Mutating an antibody Fv against a DUF7742 protein

The target was a DUF7742 domain-containing protein from unclassified Rhodobacterales, and its sequence may represent a single domain.

Target sequence: MRAASGAELLLLARCLSRLPVGKRESVATAIIVETQVAADHLRQTGRLHPFGDGSLLARCHQLSPPPEPVTLDREGLHCVILAAEVLLRHSDP

Starting Fv: VH: QVQLKESGPGLVAPSQSLSITCTVSGLLDPNTLLNWVRQPPGKGLEWLGMISYSGNEKYNSTLKSRLSISKDNSKSQIFLKMNSLQTIDDARYYCVRVTLTFLGIDYWGQGTLVTVSA VL: QAVVTQESALTTSPGETVTLTCRSSTGAVTHAAYDNWVQEKPDHLFTGLIGAFDERMPGVPARFSGSLIGDKAALTITGAQTEDEAIYFCALSYLLKLVFGGGTKLTVL

A model of the two together, with the target as the first chain:
């Protein structure tokens, strides 16, 4: 998948903020894997995957993110940190 | 409130083709997948395949050579065609909706019974 | 190719807690398997109970909960009711292909 933008990082964090704390890491991982699958499918076939065009933007919007940006209070910052950590684990060297 | 209704032939002769229509109330939702699932009498559930809003199709690998799934977005209809039916294909056939949000099964049709009679 | 295995039958009593399990032949069940739980009641009445990531579907009683226990997906009914007598199917998703378990018949006596 393409490198995520700062706006996409915050969008991922927004998706996580509506979830119970204990599910956030596994859901973030699933979203990133699904995004990678969609990116590979588009590259290999030239057709859109049901998970979108291989961007976090497309996949996250399918998850009905809260309409307001994440608030950068303690909980919101934890969501941003977790999103960044999961993205880092799945980034190419 | 979404409703899924299957309509099929009921009785099919051996070696003939099955065609089933699933009608979805309202417009098809781009954020969902429509699936075909069957249940033979007294047995469990078997997934047959799915179609996405954009037309991507996936099939049960063991049945793929006999299956075709298509849709008509303007009529909010999804179609299942299965060729070369035999008595092992006796089942109740269901239309099942899966949301792409958390991949949850959210609506299930009543099913239509198909019997392959010699 | 995955085979999803469930208990064939379980018996419980009203008010008791019962746990149904779901195992995959491909390995441990994680949240990335998108485990779902579905209830079948008489006359082919199917209801989605638990979606992926243990999300309870709208209108489903709070006594139904999903979890991962060890290498398996689990459905727990806390305080079983007589109306919970049904067949319960686990479904796993692998790249949008669904695989159903064989179903567990739950008897509430």
């Amino acid at each position: 998948m393409r490198a995520a933008s700062g706006a996409e990082l915050l969008l991922l964090a927004r998706c996580l903020s509506r979830l119970p704390v204990g599910k956030r890491e596994s859901v973030a991982t699933a979203i990133i894997v699904e995004t990678q699958v969609a990116a590979d499918h588009l590259r290999q076939t030239g057709r859109l995957h049901p998970f979108g065009d291989g961007s976090l933007l497309a996949r996250c919007h399918q998850l009905s993110p809260p309409p307001e940006p994440v608030t950068l209070d303690r909980e919101g910052l934890h969501c941003v940190i977790l999103a960044a950590e999961v993205l880092l684990r799945h980034s190419d060297p | 409130q979404v409703q899924l209704k299957e309509s099929g032939p009921g009785l099919v002769a051996p070696s003939q083709s099955l065609s089933i229509t699933c009608t979805v109330s309202g417009l098809l939702d781009p954020n969902t997948l429509l699936n075909w699932v069957r249940q033979p009498p007294g047995k469990g559930l078997e997934w047959l395949g799915m179609i996405s809003y954009s037309g991507n199709e996936k099939y049960n690998s063991t049945l793929k050579s006999r299956l075709s799934i298509s849709k008509d977005n303007s009529k909010s209809q999804i179609f299942l065609k299965m060729n070369s039916l035999q008595t092992i294909d006796d089942a109740r056939y269901y239309c099942v909706r899966v949301t792409l949000t958390f991949l949850g099964i959210d609506y299930w049709g009543q099913g239509t019974l198909v019997t392959v009679s010699a | 190719q995955a085979v999803v295995t469930q208990e064939s039958a379980l018996t419980t009593s009203p008010g008791e807690t019962v746990t149904l399990t779901c195992r995959s032949s491909t390995g441990a069940v994680t949240h990335a398997a998108y485990d779902n739980w579905v209830q079948e009641k008489p006359d082919h009445l199917f209801t989605g109970l638990i979606g992926a990531f243990d999300e309870r579907m709208p209108g489903v009683p709070a006594r139904f909960s999903g979890s991962l226990i060890g290498d398996k997906a689990a459905l727990t009914i806390t305080g079983a009711q007589t109306e919970d007598e049904a067949i319960y199917f686990c479904a796993l998703s692998y790249l949008l292909k669904l695989v159903f378990g064989g179903g567990t018949k739950l008897t509430v006596l």

The site combined helical residues, including K23, S26, V27, A30, E34, R59, Q62 and L63, with loop residues at L19–P20 and L48–F51. Antibody residues are marked HC (heavy chain) or LC (light chain) and numbered sequentially along each chain; unmarked residues belong to the target. All structures and binding effects came from computation, not experiment. Each mutant was compared with the parent sequence, the best design up to that point.

1. The first mutant was HC T101→S/LC Y34→W/LC L96→F. HC T101 had hydrogen-bonded to the Q62 backbone and touched L63, LC Y34 had packed against A30 and hydrogen-bonded to E34, and LC L96 had rested on P50 and F51. Predicted binding was far weaker, with no reliable pose. Losing the tyrosine hydroxyl or crowding the loop with phenylalanine could have been responsible.

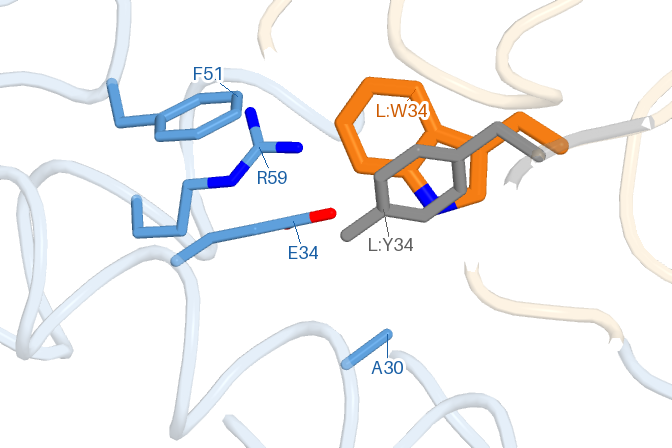
LC Y34→W near A30, E34, F51 and R59, with the old side chain gray, the new one orange and target residues blue. These views use one predicted model apiece and draw its polar contacts as dashes; the description keeps to bonds found in a majority of the models.

2. In HC L33→V/HC M50→V/LC E55→Y, HC L33 had packed against P50, while HC M50 had only grazed P50 and LC E55 had grazed L19 and K23. This was a much poorer predicted binder, and its placement was uncertain. The two shorter valines may have left a gap beside the proline.

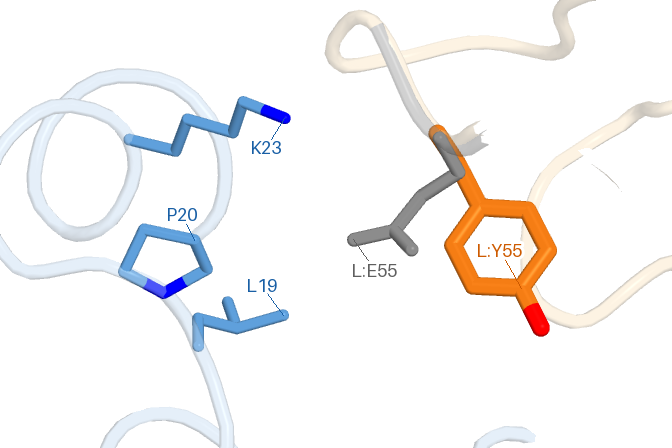
LC E55→Y near L19, P20 and K23, overlaid on the parent pose.

3. HC L33→S/LC Y34→A/LC L96→M altered two residues lying against P50 and the tyrosine bonded to E34. The predicted effect was strongly negative, and no dependable complex emerged. Alanine has neither ring nor hydroxyl, and serine offers little nonpolar surface, so several contacts probably suffered together.

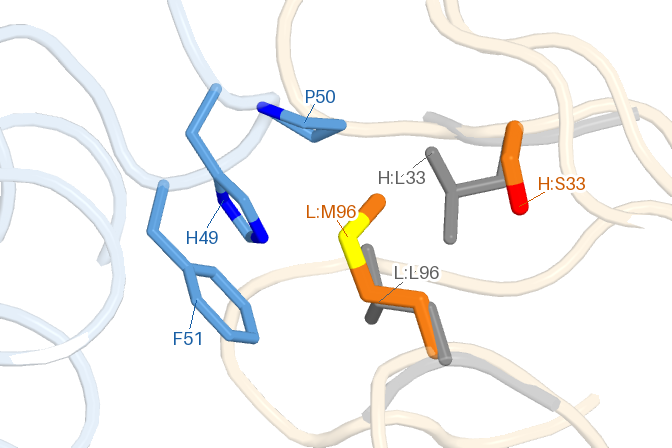
LC L96→M and HC L33→S near H49, P50 and F51, overlaid on the parent pose.

4. HC E57→T/LC H31→T/LC F53→T placed threonine at three positions. HC E57 had made no lasting contact, LC H31 had touched S26, and LC F53 had covered V27 and A30 while its backbone bonded to K23. The mutations were predicted to diminish binding sharply. Without a trustworthy pose, the cost of removing two rings from the helix face could only be suspected.

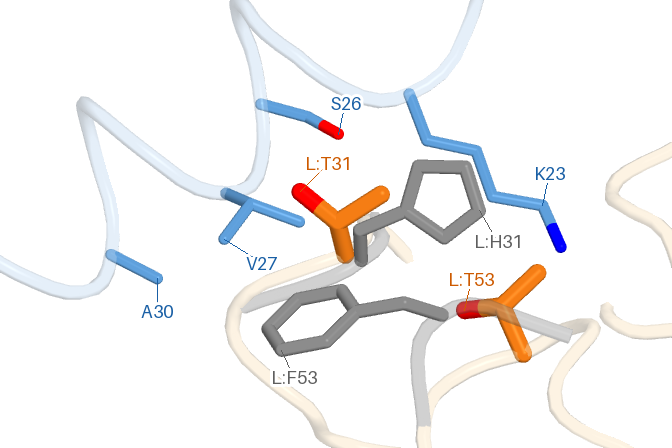
LC F53→T and LC H31→T near K23, S26, V27 and A30, overlaid on the parent pose.

5. In HC L103→Q/LC H31→N/LC Y94→K, the old residues had touched F51, S26 and nothing consistently, respectively. Predicted binding was much weaker, and the Fv could not be placed with confidence. A polar amide may have been a poor partner for the F51 ring.

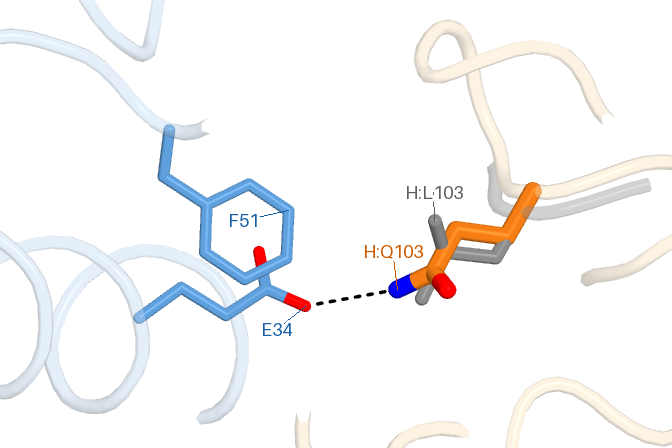
HC L103→Q near E34 and F51.

6. LC H31→D/LC D54→N/LC L95→G replaced residues that had packed against S26 and K23 and brushed V37. The mutant was a far poorer predicted binder, lacking a settled pose. Glycine may have loosened CDR-L3, although the contacts pointed to no single cause.

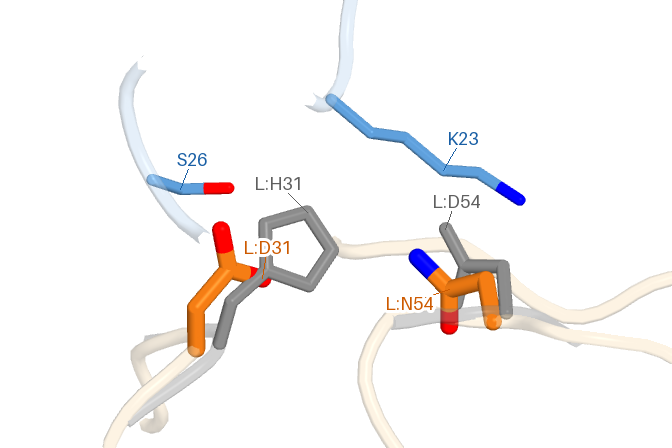
LC H31→D and LC D54→N near K23 and S26, overlaid on the parent pose.

7. HC L33→T/LC D54→G shortened side chains that had met P50 and K23. The predicted effect was again strongly negative, with no credible pose. Trimming contacts at two separate parts of the site may have been too costly.

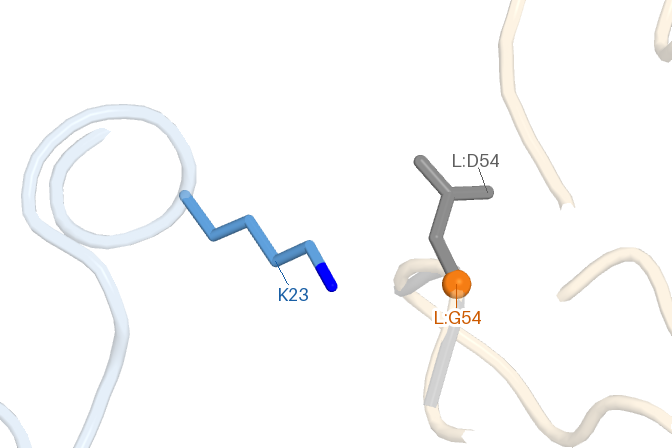
LC D54→G near K23, overlaid on the parent pose.

8. Next came HC L100→V/LC F53→Y/LC L96→F. Both leucines had packed against P50 and F51, the HC L100 backbone had bonded to R59, and LC F53 had lain over V27 and A30. Predicted binding was far weaker, and the pose was unresolved. All the replacements were largely hydrophobic, suggesting that shape mattered as well.

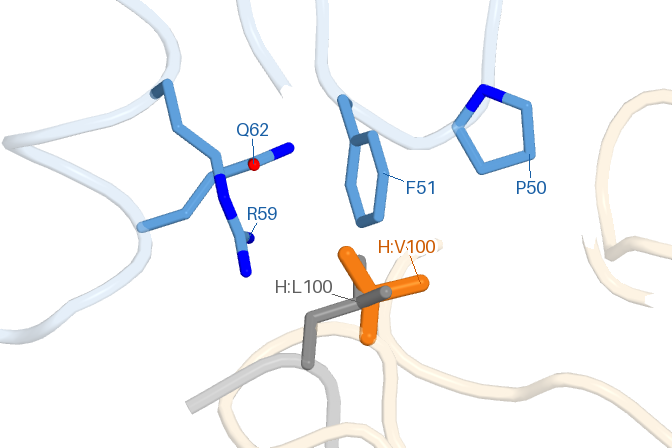
HC L100→V near P50, F51, R59 and Q62.

9. LC D54→S/LC L95→F/LC L96→Q changed the contact with K23, a marginal one with V37, and the packing on P50 and F51. These mutations were predicted to diminish binding greatly, leaving no convincing complex. Glutamine at LC 96 may have been too polar for the proline and phenylalanine rings.

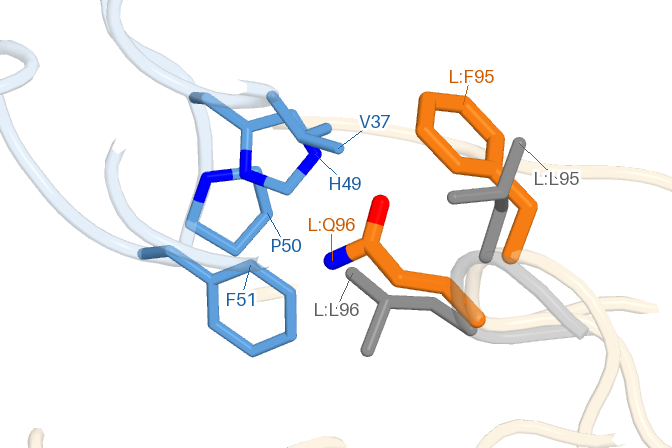
LC L96→Q and LC L95→F near V37, H49, P50 and F51, overlaid on the parent pose.

10. In HC F102→L/LC F53→Y, the heavy-chain ring had packed against R18 and L19, and the light-chain ring against V27 and A30. The mutant was a poorer predicted binder. HC L102 made no persistent contact, while LC Y53 kept V27 and the backbone bond to K23 but lost A30. Reduced packing probably explained the decline. Because a pose survived with this tyrosine, the larger loss in mutant 8 likely involved its leucine mutations.

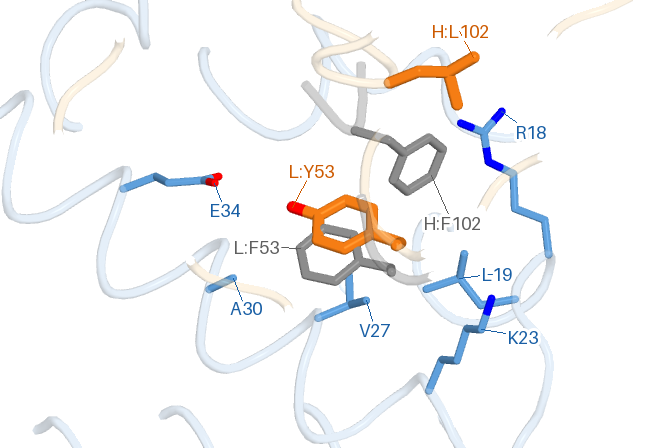
LC F53→Y and HC F102→L near R18, L19, K23, V27 and A30.

11. HC L100→T/HC L103→I altered two CDR-H3 leucines that had met F51, the first also touching P50 and bonding to R59. Predicted binding was much weaker, with no reliable placement. Both replacements branch close to the backbone, which may have distorted the loop or its fit against F51.

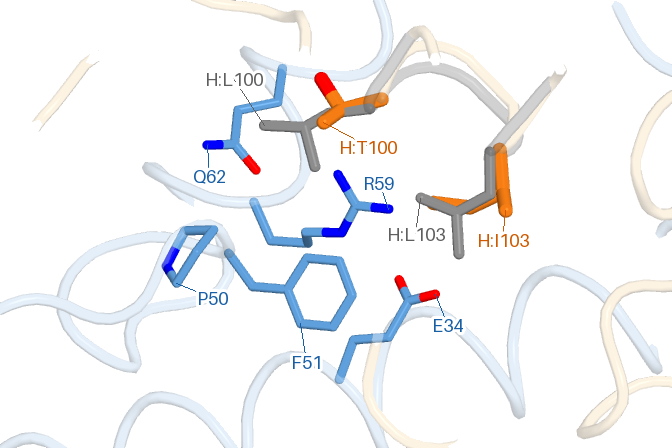
HC L100→T and HC L103→I near P50, F51, R59 and Q62, overlaid on the parent pose.

12. HC L103→M/LC L95→N replaced one leucine that had packed against F51 and another that had barely reached V37. The predicted effect was positive. HC M103 still met F51, whereas LC N95 had no steady partner. Flexible, nonpolar methionine may have fitted the ring better, though neither mutation was tested alone. This mutant became the parent sequence.

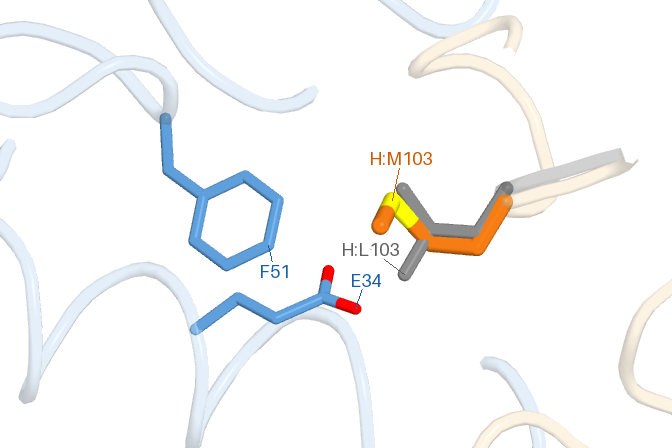
HC L103→M near E34 and F51.

13. In HC N56→S/LC F53→A, the asparagine had bonded to the L48 backbone and touched P50. The phenylalanine had bonded through its backbone to K23 and covered S26, V27 and A30. This was a far poorer predicted binder, without a dependable pose. Serine may have been too short to reach L48, but its effect was not separated from that of the alanine.

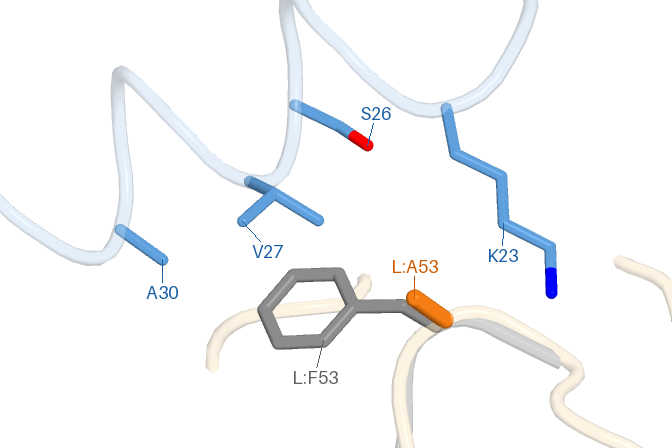
LC F53→A near K23, S26, V27 and A30, overlaid on the parent pose.

14. HC S54→Q/LC H31→T/LC A32→K changed the histidine touching S26 and two small residues with no lasting contacts. The mutations were predicted to diminish binding severely, and the pose was indeterminate. The former contacts did little to explain so large a loss.

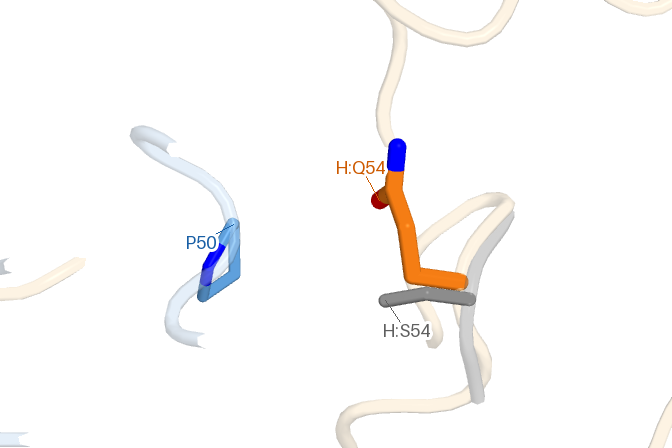
HC S54→Q near P50, overlaid on the parent pose.

15. HC L34→W/HC K58→E/LC F53→A combined mutations at two positions lacking steady contacts with removal of the ring on S26, V27 and A30. Predicted binding was stronger. The Fv shifted, leaving LC A53 just grazing R18, L19 and P20, while HC W34 and HC E58 made no steady contact. HC L100 gained Q62, HC F102 gained L63, and LC Y34 formed a hydrogen bond to R59. HC L33 left P50, and LC H31 left S26. The gain apparently came from reseating the interface, and the contrast with mutant 13 showed how the same alanine could fare differently with other partners. All three mutations entered the parent sequence.

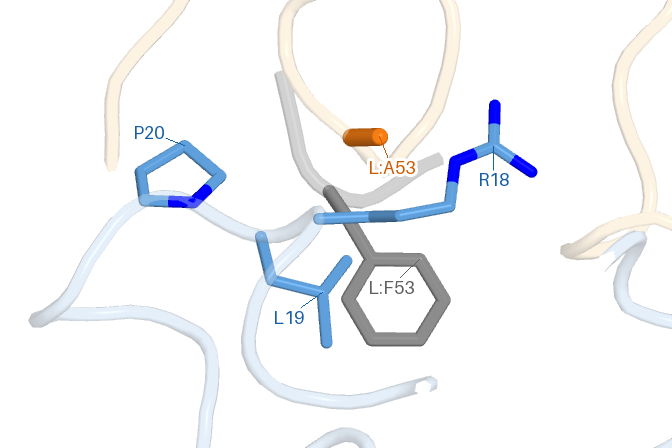
LC F53→A near R18, L19 and P20, with the parent overlaid on the mutant's pose.

16. LC A32→K/LC D35→K/LC D54→Q followed. In the shifted pose, LC A32 had brushed A30, both aspartates had formed salt bridges with K23, and LC D54 had also touched P20. The mutant was a better predicted binder. Both salt bridges disappeared: LC K35 made no steady contact, and LC Q54 retained only P20. However, the LC K32 backbone bonded to K23, LC V29 packed against S26 and T29, and LC T30 reached T29. A closer fit of CDR-L1 along the helix may have outweighed the lost charge pairs. This became the parent sequence.

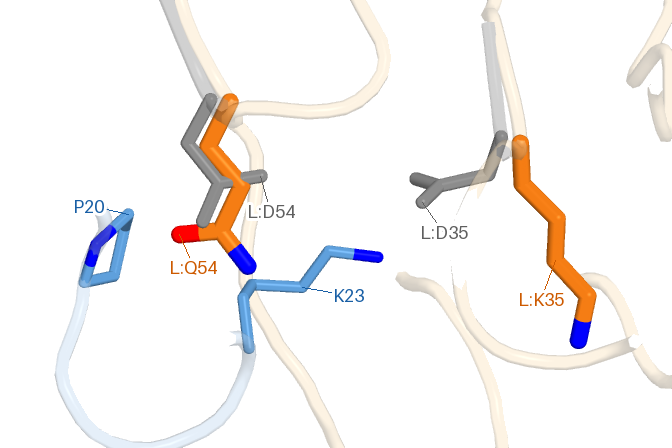
LC D54→Q and LC D35→K near P20 and K23.

17. In HC L100→A/HC F102→Y/LC K32→T, the leucine had packed against F51 and Q62, and the phenylalanine against L19, V27 and L63. The leucine and lysine backbones had bonded to R59 and K23, respectively. The predicted effect was strongly negative, and no secure pose remained. Alanine probably left a cavity, and the tyrosine hydroxyl may have been unsuited to its nonpolar surroundings.

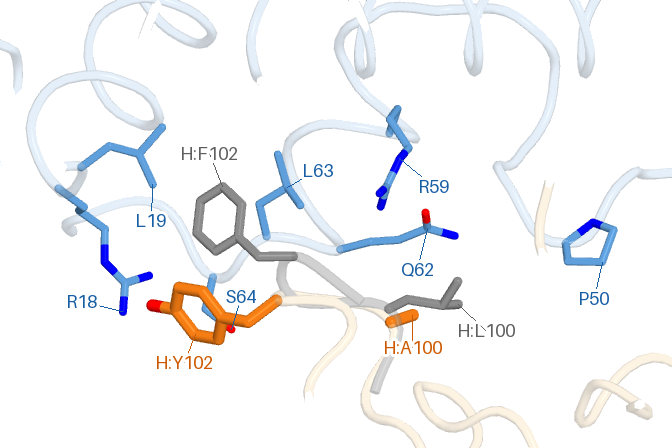
HC L100→A and HC F102→Y near L19, P50, R59, Q62 and L63, overlaid on the parent pose.

18. LC T30→A/LC A53→F/LC L96→K changed residues that had packed against T29, A30 and V33, skimmed L19 and P20, and rested on H49, P50 and F51, respectively. Predicted binding was far weaker, with no trustworthy pose. Lysine brought charge to a largely nonpolar patch, and the restored phenylalanine may no longer have fitted the shifted interface.

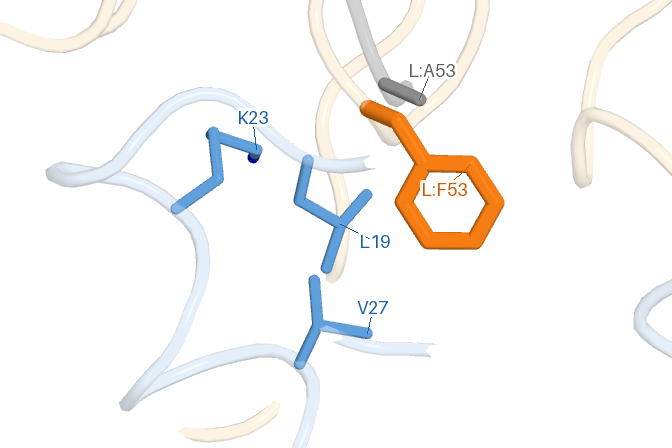
LC A53→F near L19, K23 and V27, overlaid on the parent pose.

The best design was mutant 16, a far better predicted binder than the starting Fv, with a confidently modelled interface. It carried HC L34→W/HC K58→E/HC L103→M and LC A32→K/LC D35→K/LC F53→A/LC D54→Q/LC L95→N.

Final Fv: VH: QVQLKESGPGLVAPSQSLSITCTVSGLLDPNTLWNWVRQPPGKGLEWLGMISYSGNEEYNSTLKSRLSISKDNSKSQIFLKMNSLQTIDDARYYCVRVTLTFMGIDYWGQGTLVTVSA VL: QAVVTQESALTTSPGETVTLTCRSSTGAVTHKAYKNWVQEKPDHLFTGLIGAAQERMPGVPARFSGSLIGDKAALTITGAQTEDEAIYFCALSYNLKLVFGGGTKLTVL

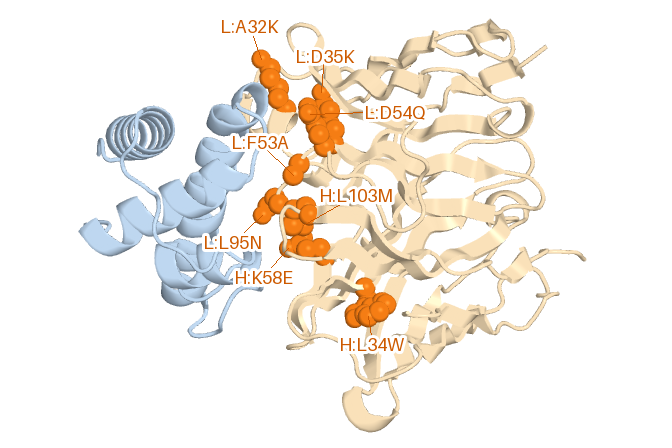
The final complex, with the target pale blue, the Fv pale orange and side chains differing from the start shown as orange spheres.

Since mutations were always tested in groups, the preferences at individual positions remained inferences. The predictions favored well-fitted nonpolar side chains around the H49–F51 loop: leucine at HC 100 and LC 96, and methionine at HC 103. They also favored phenylalanine at HC 102 against L19, V27 and L63, and tyrosine at LC 34, bonding to E34 and R59. HC N31 and HC T101 supplied hydrogen bonds to the Q62 backbone, and HC N56 to that of L48. Along the helix, the favored arrangement used compact LC V29, LC T30 and LC A33 for packing, with the backbones of LC 32, 33 and 52 holding K23, so that salt bridges to it were dispensable. Alanine suited LC 53 in the shifted pose. The changes to avoid, on these predictions, were shrinking HC L100, replacing HC F102 or LC Y34, shortening HC N56, and placing polar, charged or bulkier side chains against P50 and F51.